A glutamate on one strand of the target, a cupin from Neomicrococcus, places a negative charge among histidines and hydrophobic side chains. The binder is a nanobody whose three CDR loops meet this strand and its surroundings.

Target: MTKQSQEQVDRYIALMERQTSEGPTKHAVHELVRDGQLSQLLVYLAEGGQLSDHPKPPAAALQVLRGTITVAWTGENGVAQQEEIATGDLFVLPNAVHNVSPLGGAACFLLTRVVA

Starting nanobody: QVQLQESGGGLVMTGGSLRLSCAVSGRTRDVYIVAWFRQAPGKEREFVSGMNLLIDSTYSADSVKDRFTISRDKTKNTVYLQMNSLKPEDTAVYYCAAKTSLTVAISPNPKAYDYWGQGTQVTVSS

Predicted starting complex, target first:
Amino acid sequence: MTKQSQEQVDRYIALMERQTSEGPTKHAVHELVRDGQLSQLLVYLAEGGQLSDHPKPPAAALQVLRGTITVAWTGENGVAQQEEIATGDLFVLPNAVHNVSPLGGAACFLLTRVVA
Amino acid sequence: QVQLQESGGGLVMTGGSLRLSCAVSGRTRDVYIVAWFRQAPGKEREFVSGMNLLIDSTYSADSVKDRFTISRDKTKNTVYLQMNSLKPEDTAVYYCAAKTSLTVAISPNPKAYDYWGQGTQVTVSS
Repeated sequence: MTKQSQEQVDRYIALMERQTSEGPTKHAVHELVRDGQLSQLLVYLAEGGQLSDHPKPPAAALQVLRGTITVAWTGENGVAQQEEIATGDLFVLPNAVHNVSPLGGAACFLLTRVVA
Repeated sequence: QVQLQESGGGLVMTGGSLRLSCAVSGRTRDVYIVAWFRQAPGKEREFVSGMNLLIDSTYSADSVKDRFTISRDKTKNTVYLQMNSLKPEDTAVYYCAAKTSLTVAISPNPKAYDYWGQGTQVTVSS
């Protein structure tokens, strides 16, 4: 499929930063790849933003491209769990309802998932 | 190539409830945001509530966020606006709109939306 250069990705991140600074919503999304069931999204979280609890576990992994995020969920034993994921880190999302928040400032991550 | 059809409008007393529906058809995989707007006589079209369909996030205008809830049924390609505690100032034609651009936050600007329904009248009487 089509190459997505680092320069193009950087422009999308800058656009999402502007949209979230100029508008009332604190997150933005850009779909980089849709190839059959393969979906890759850039997700930008401005400071104070959050992706609320997702009721269905995604078949998904993420890699942080900018900043740091916290992923929080309830573990198998009912105990609250969280992970801090720093720039460059890869994380497989839990098969549980989870939320995602930026830590210490804005963050951006690449979400890779299987869609219907 | 996206079609939007609103339904569920009508006349209701102050304090009542209505649920609006927006059926989305055509190239539904290209629709990333669905939002509700409203327009009262003599006023500009204003944003009510929107949903990012990629990640199921939502945003509602301050004037309605405690009373209106946006949701969807993925199996029916339908987005809903549950409207509770209705007031006479909620009287308007309500439109659903769709955004098919790839890079998006939910926008209150009507010009950000590519497709529009025909609208459904909501009238809230005293």

Residues are numbered sequentially along each chain, without an antibody numbering scheme. Structures and binding changes alike are computed, not measured, and reflect how a prediction rates each variant's interface. Each round makes one edit to the incumbent, the best design so far.

## Round 1: L54V

L54V shortens Leu54 in CDR2, which rests on target Val29 and Leu41 and hydrogen-bonds through its backbone to target Arg113. The predicted affinity falls far below the incumbent's, and the edit is dropped. The variant cannot be placed on the target with confidence. Valine, which branches close to the backbone, probably lacks the reach this position needs.

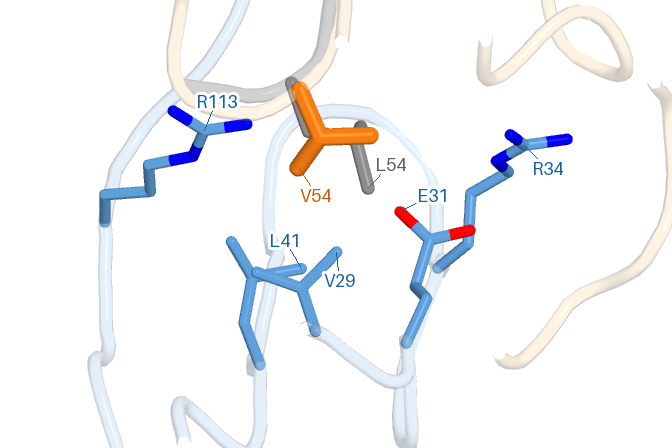
L54V near target Val29, Glu31, Leu41 and Arg113, with the old side chain in gray, the new one in orange and target residues in blue. Throughout, dashed lines are the polar contacts of just the one model drawn; the text goes by what most predictions agree on, which may be fewer bonds.

## Round 2: P108D

P108D replaces Pro108 in CDR3, which lies against Pro24 in a target loop. The complex is predicted to form far more readily, and this variant becomes the incumbent. Asp108 still touches Pro24, and binder Leu102 gains packing on target His30. The aspartate finds no charged partner, so the benefit may come from freeing the loop of proline's backbone constraint.

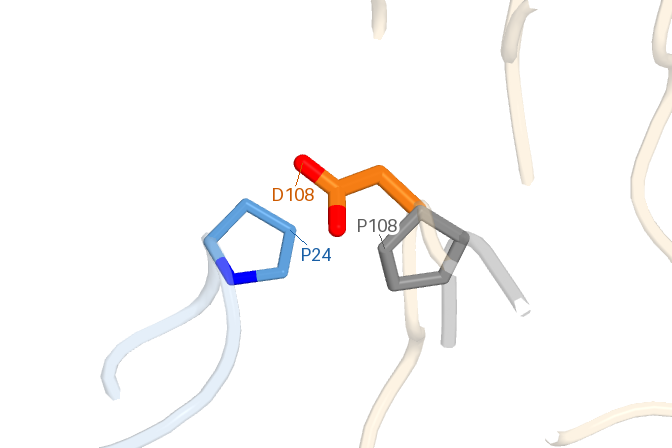
P108D beside target Pro24.

## Round 3: I55E

I55E puts an acid in place of CDR2's Ile55, which contacts target Val29 and makes a backbone hydrogen bond to target His54. The variant is expected to bind less avidly than the incumbent and is set aside. Glu55 keeps the Val29 contact and hydrogen-bonds to target His27, but the His54 bond goes. Binder Ser57 also stops packing on His27, and binder Ile106 loses its backbone bond to target Thr25. One new hydrogen bond apparently cannot pay for a charge in these hydrophobic surroundings.

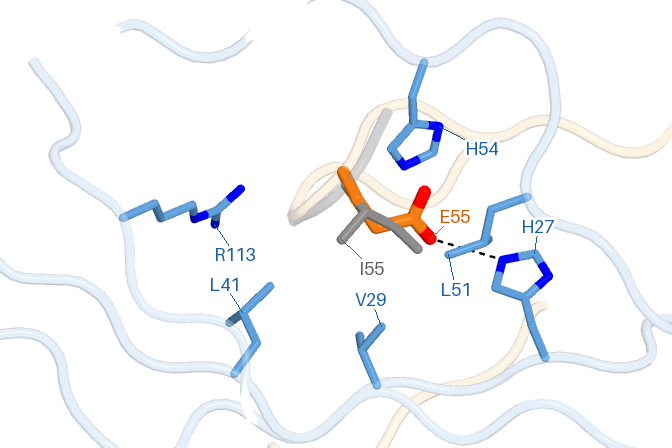
I55E among target His27, Val29, Leu51 and His54.

## Round 4: I55K

I55K gives the same isoleucine, with its contacts to target Val29 and His54, a positive replacement. The computed affinity trails the incumbent's by a wide margin, so Ile55 stays. No reliable binding arrangement emerges. With both charges disfavored, the likely need here is a nonpolar side chain.

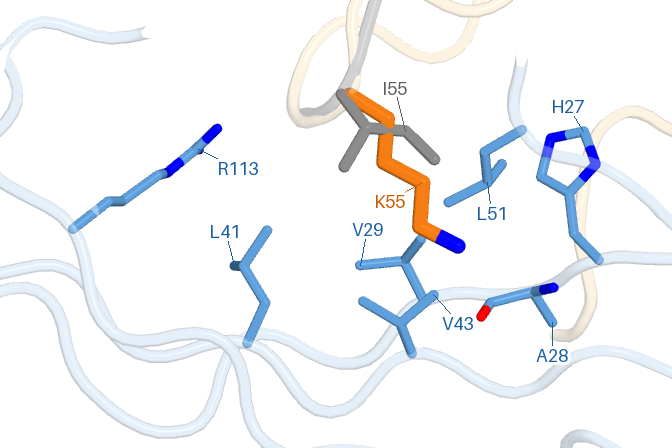
I55K laid onto the earlier design's pose, near target His27, Val29, Leu41 and Leu51.

## Round 5: N52L

N52L changes Asn52 in CDR2, which only grazes target Val29. The modelled complex forms more readily, and the edit joins P108D in the incumbent. Leu52 now packs against Val29, although binder Ile106 gives up its backbone bond to target Thr25. Leucine is close to asparagine in size but nonpolar, and it plausibly completes the hydrophobic cover that binder Leu54 and Ile55 give this valine.

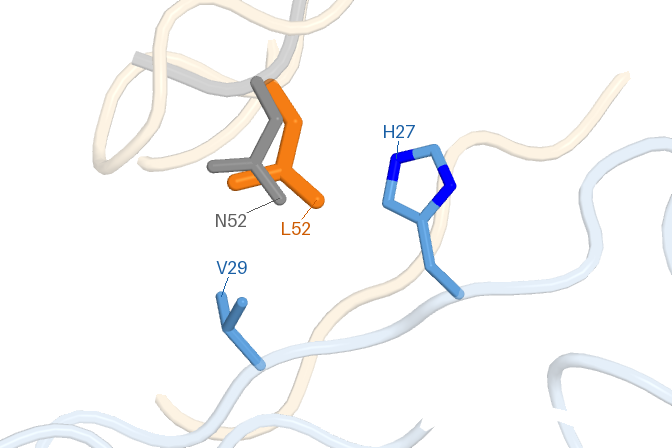
N52L next to target His27 and Val29.

## Round 6: T103Y

T103Y enlarges Thr103 in CDR3. The threonine touches target Leu15, Met16 and His30, and hydrogen-bonds to His30 and, through its backbone, to target Gln19. The variant is predicted to bind less avidly and is not kept.

Tyr103 reaches Tyr12 on the target helix and retains Leu15, His30 and Gln19, to which binder Val104 adds a backbone bond. However, the Met16 contact and the His30 hydrogen bond disappear, as do the bonds from binder Tyr32 and the Leu102 backbone to target Glu31. The bulky ring seems to gain the helix at the expense of the strand.

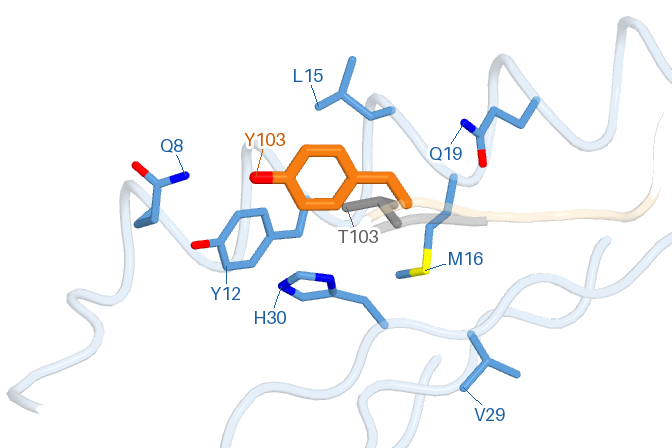
T103Y among target Tyr12, Leu15, Met16, Gln19 and His30.

## Round 7: V104I

V104I adds one carbon to Val104 in CDR3, whose backbone pairs with that of target Val29. The predicted affinity trails the incumbent's, and valine remains. Ile104 preserves the pairing and adds packing on target Leu15, Met16 and Ala28. Yet binder Tyr32 and Leu102 again lose their bonds to Glu31, and binder Thr103 loses its bond to His30. As in the previous round, extra bulk probably nudges CDR3 out of its fit along the strand.

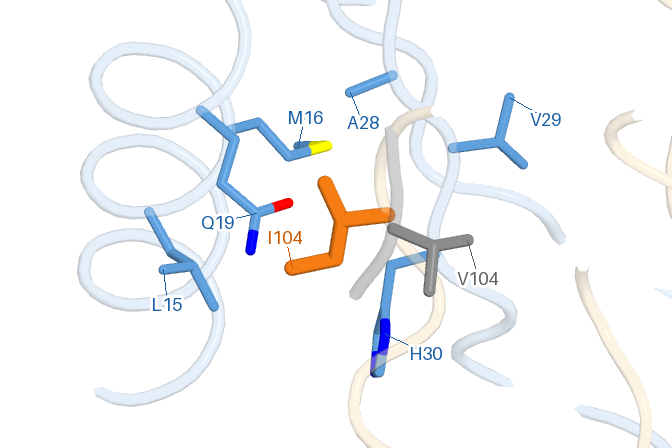
V104I near target Leu15, Met16, Ala28 and Val29.

## Round 8: D108P

D108P returns proline to position 108, now with Leu52 present, replacing the aspartate that touches target Pro24. The complex is predicted to form less readily, so Asp108 stays. Proline contacts Pro24 too, and binder Ile106 recovers its backbone bond to target Thr25. The contacts do not explain the decline, but proline has now fared worse in two backgrounds, consistent with an unhelpful constraint on the loop.

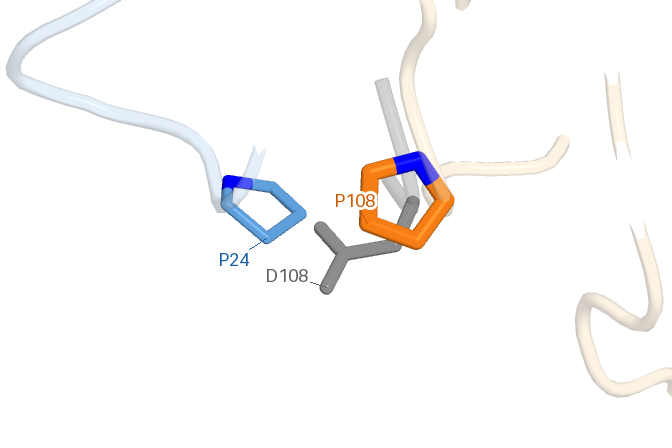
D108P against target Pro24.

## Round 9: Y32R

Y32R swaps Tyr32 in CDR1, which hydrogen-bonds to target Glu31. The variant is expected to bind more avidly and takes over as the incumbent, carrying Asp108 and Leu52 with it. Arg32 forms a salt bridge with Glu31. Its nitrogen donors probably suit the carboxylate better than the tyrosine hydroxyl does, though this comparison cannot show that a full charge is required.

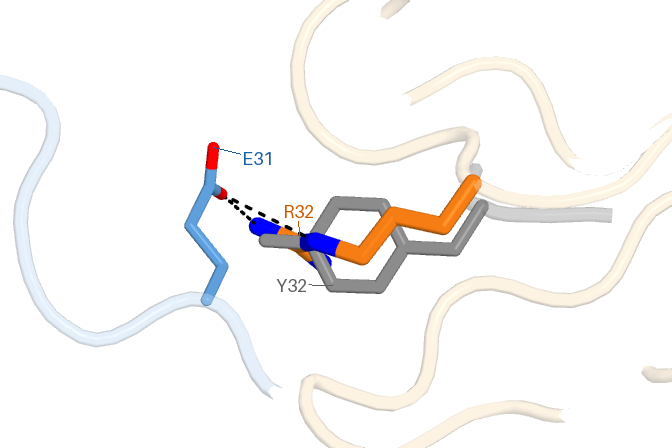
Y32R facing target Glu31.

## Round 10: L54R

L54R replaces Leu54, which by now touches target Val29, Glu31 and Leu41 and retains its backbone bond to target Arg113. The computed affinity roughly equals the incumbent's, and leucine is retained.

Arg54 keeps the Glu31, Leu41 and Arg113 contacts and adds a salt bridge to Glu31. It also leaves Val29 and brings positive charge near target Arg34, on which binder Arg29 no longer packs. These changes may cancel. Arginine's long stem appears to supply the reach that valine lacks.

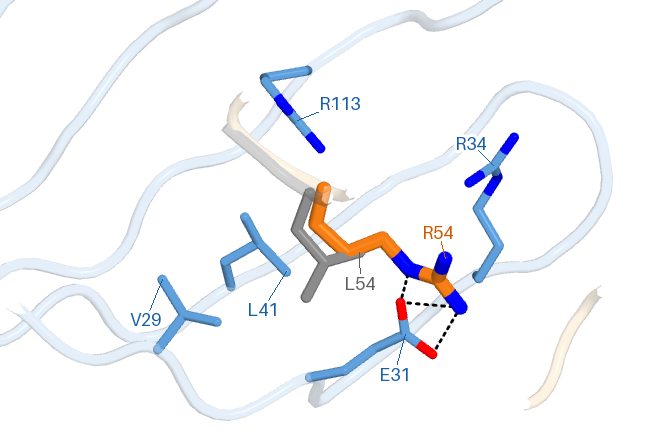
L54R among target Val29, Glu31, Arg34, Leu41 and Arg113.

## Round 11: R29P

R29P removes binder Arg29 in CDR1, which leans on target Arg34 despite their like charges. The complex is predicted to form about as readily, leaving the incumbent unchanged. Pro29 makes a backbone hydrogen bond to Arg34 in place of the packing. Either the repulsion is minor, or relieving it only offsets the lost contact.

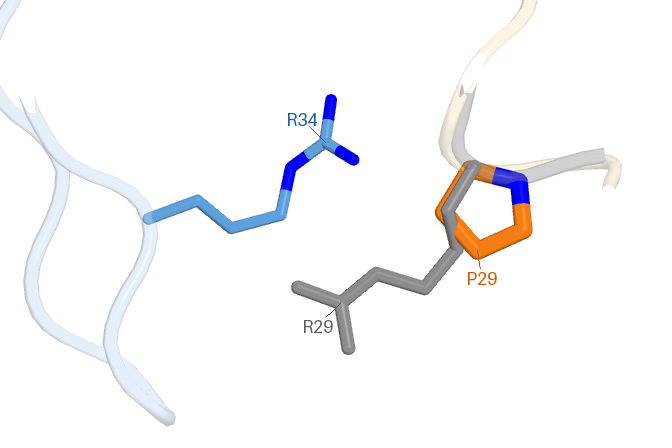
R29P beside target Arg34.

## Round 12: D108N

D108N neutralizes binder Asp108, the neighbor of target Pro24, while preserving its shape. The variant is expected to bind about as well as the incumbent, and aspartate stays. Asn108 makes the same Pro24 contact. This suggests that the earlier gain owes little to negative charge and more to having a small polar residue in place of proline.

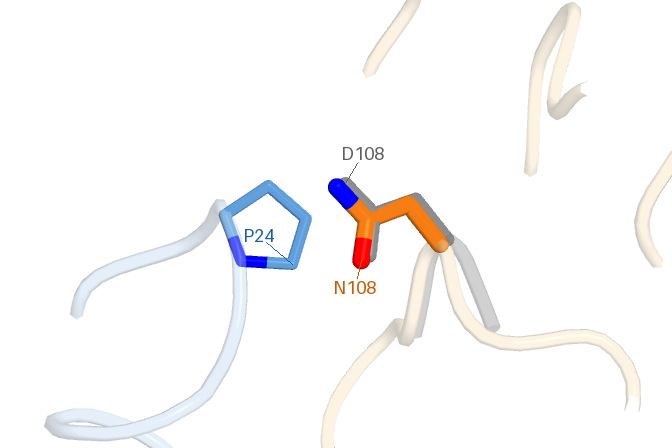
D108N next to target Pro24.

## Round 13: R29Q

R29Q substitutes a neutral amide for binder Arg29, still lying against target Arg34. The predicted affinity is about level with the incumbent's, and the edit is not adopted. Like proline, Gln29 bonds to Arg34 through its backbone. Three quite different residues perform alike, so this side chain probably contributes little.

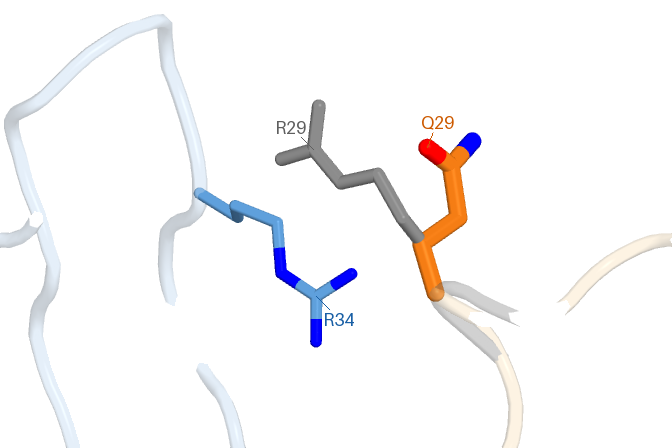
R29Q near target Arg34.

## Round 14: A105S

A105S adds a hydroxyl to Ala105 in CDR3, which sits on target Ala28. The modelled complex forms about as readily, and alanine is kept. Ser105 retains Ala28, packs on target Gln19 and bonds to it through the backbone, and hydrogen-bonds to target Thr25 and the His27 backbone. These bonds may merely repay the cost of taking the polar groups out of water.

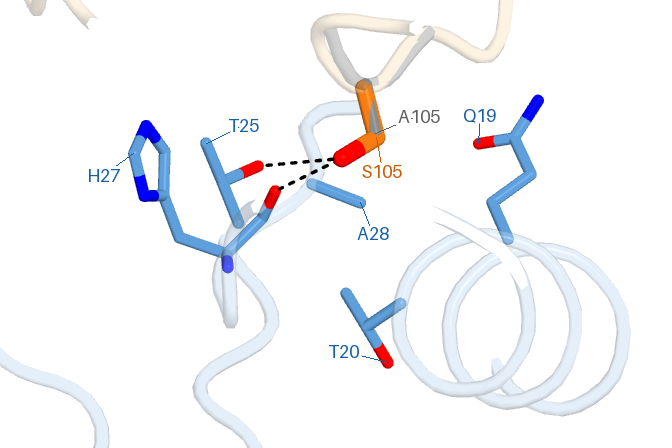
A105S among target Gln19, Thr25, His27 and Ala28.

## Round 15: R32H

R32H exchanges binder Arg32, the salt-bridge partner of target Glu31, for histidine. The variant is predicted to bind about as well as the incumbent, which keeps its arginine. His32 both hydrogen-bonds to Glu31 and packs against it. The salt bridge therefore looks replaceable by another well-placed nitrogen donor.

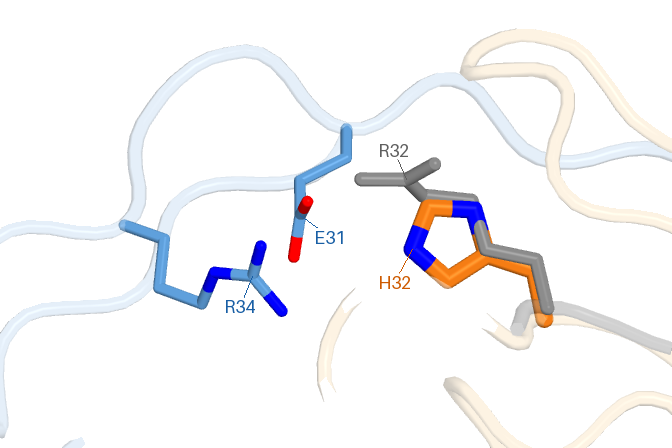
R32H with target Glu31 and Arg34.

## Round 16: I106F

I106F introduces a ring at Ile106 in CDR3, which makes only glancing contact with target Pro24 and Thr25. The computed affinity about matches the incumbent's, and isoleucine stays. Phe106 packs on target Thr25 and His27, and binder Ala105 picks up target Gln19. There seems to be room for bulk here, but the contacts do not explain why it earns nothing.

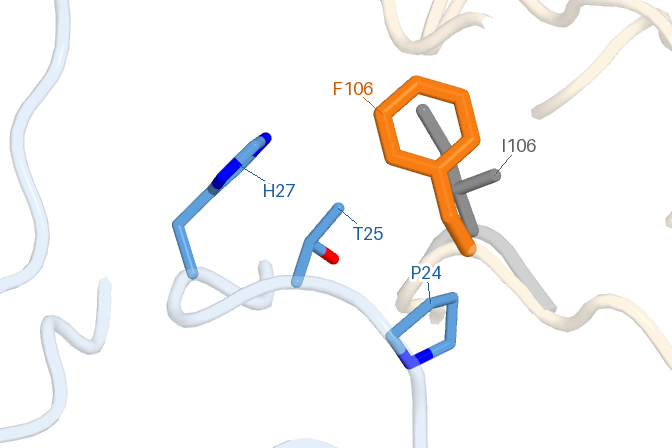
I106F near target Pro24, Thr25 and His27.

## The resulting design

The best design is the incumbent from round 9, carrying Y32R, N52L and P108D. It is predicted to bind far better than the starting nanobody, with a confidently modelled interface.

Final nanobody: QVQLQESGGGLVMTGGSLRLSCAVSGRTRDVRIVAWFRQAPGKEREFVSGMLLLIDSTYSADSVKDRFTISRDKTKNTVYLQMNSLKPEDTAVYYCAAKTSLTVAISDNPKAYDYWGQGTQVTVSS

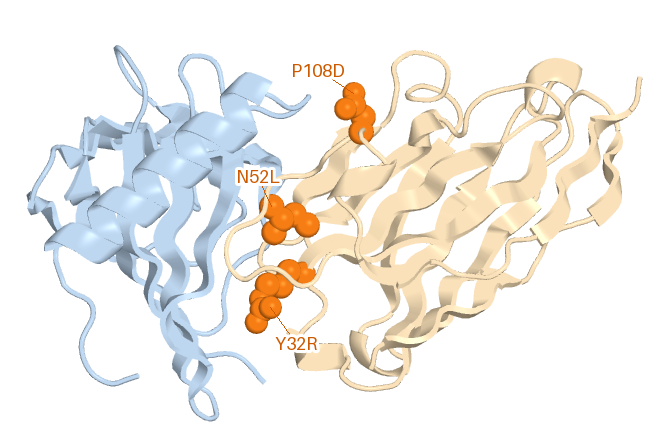
The whole final complex, with the target in pale blue, the binder in pale orange and side chains that differ from the start as orange spheres.

## What the target wants

The predictions favor a binder organized around the target strand from His27 to Glu31. In CDR3, the backbones of Leu102 and Val104 pair with target Glu31 and Val29, while Thr103 hydrogen-bonds to target His30. Positions 103 and 104 do best kept compact, since larger residues gain helix contacts but lose strand hydrogen bonds.

In CDR2, the predictions favor nonpolar Leu52, Leu54 and Ile55 around target Val29. Position 54 appears to need length, accepting arginine but not valine, and position 55 should avoid either charge. Binder Ser57 and Tyr59 extend the interface to target His27, Pro24 and Thr25, though neither is tested.

Opposite target Glu31, binder position 32 does best with arginine or histidine. Beside target Pro24, position 108 favors aspartate or asparagine over proline. Binder positions 29, 105 and 106 tolerate the substitutions tried, but neither added contacts nor relief of like charges there improves predicted binding.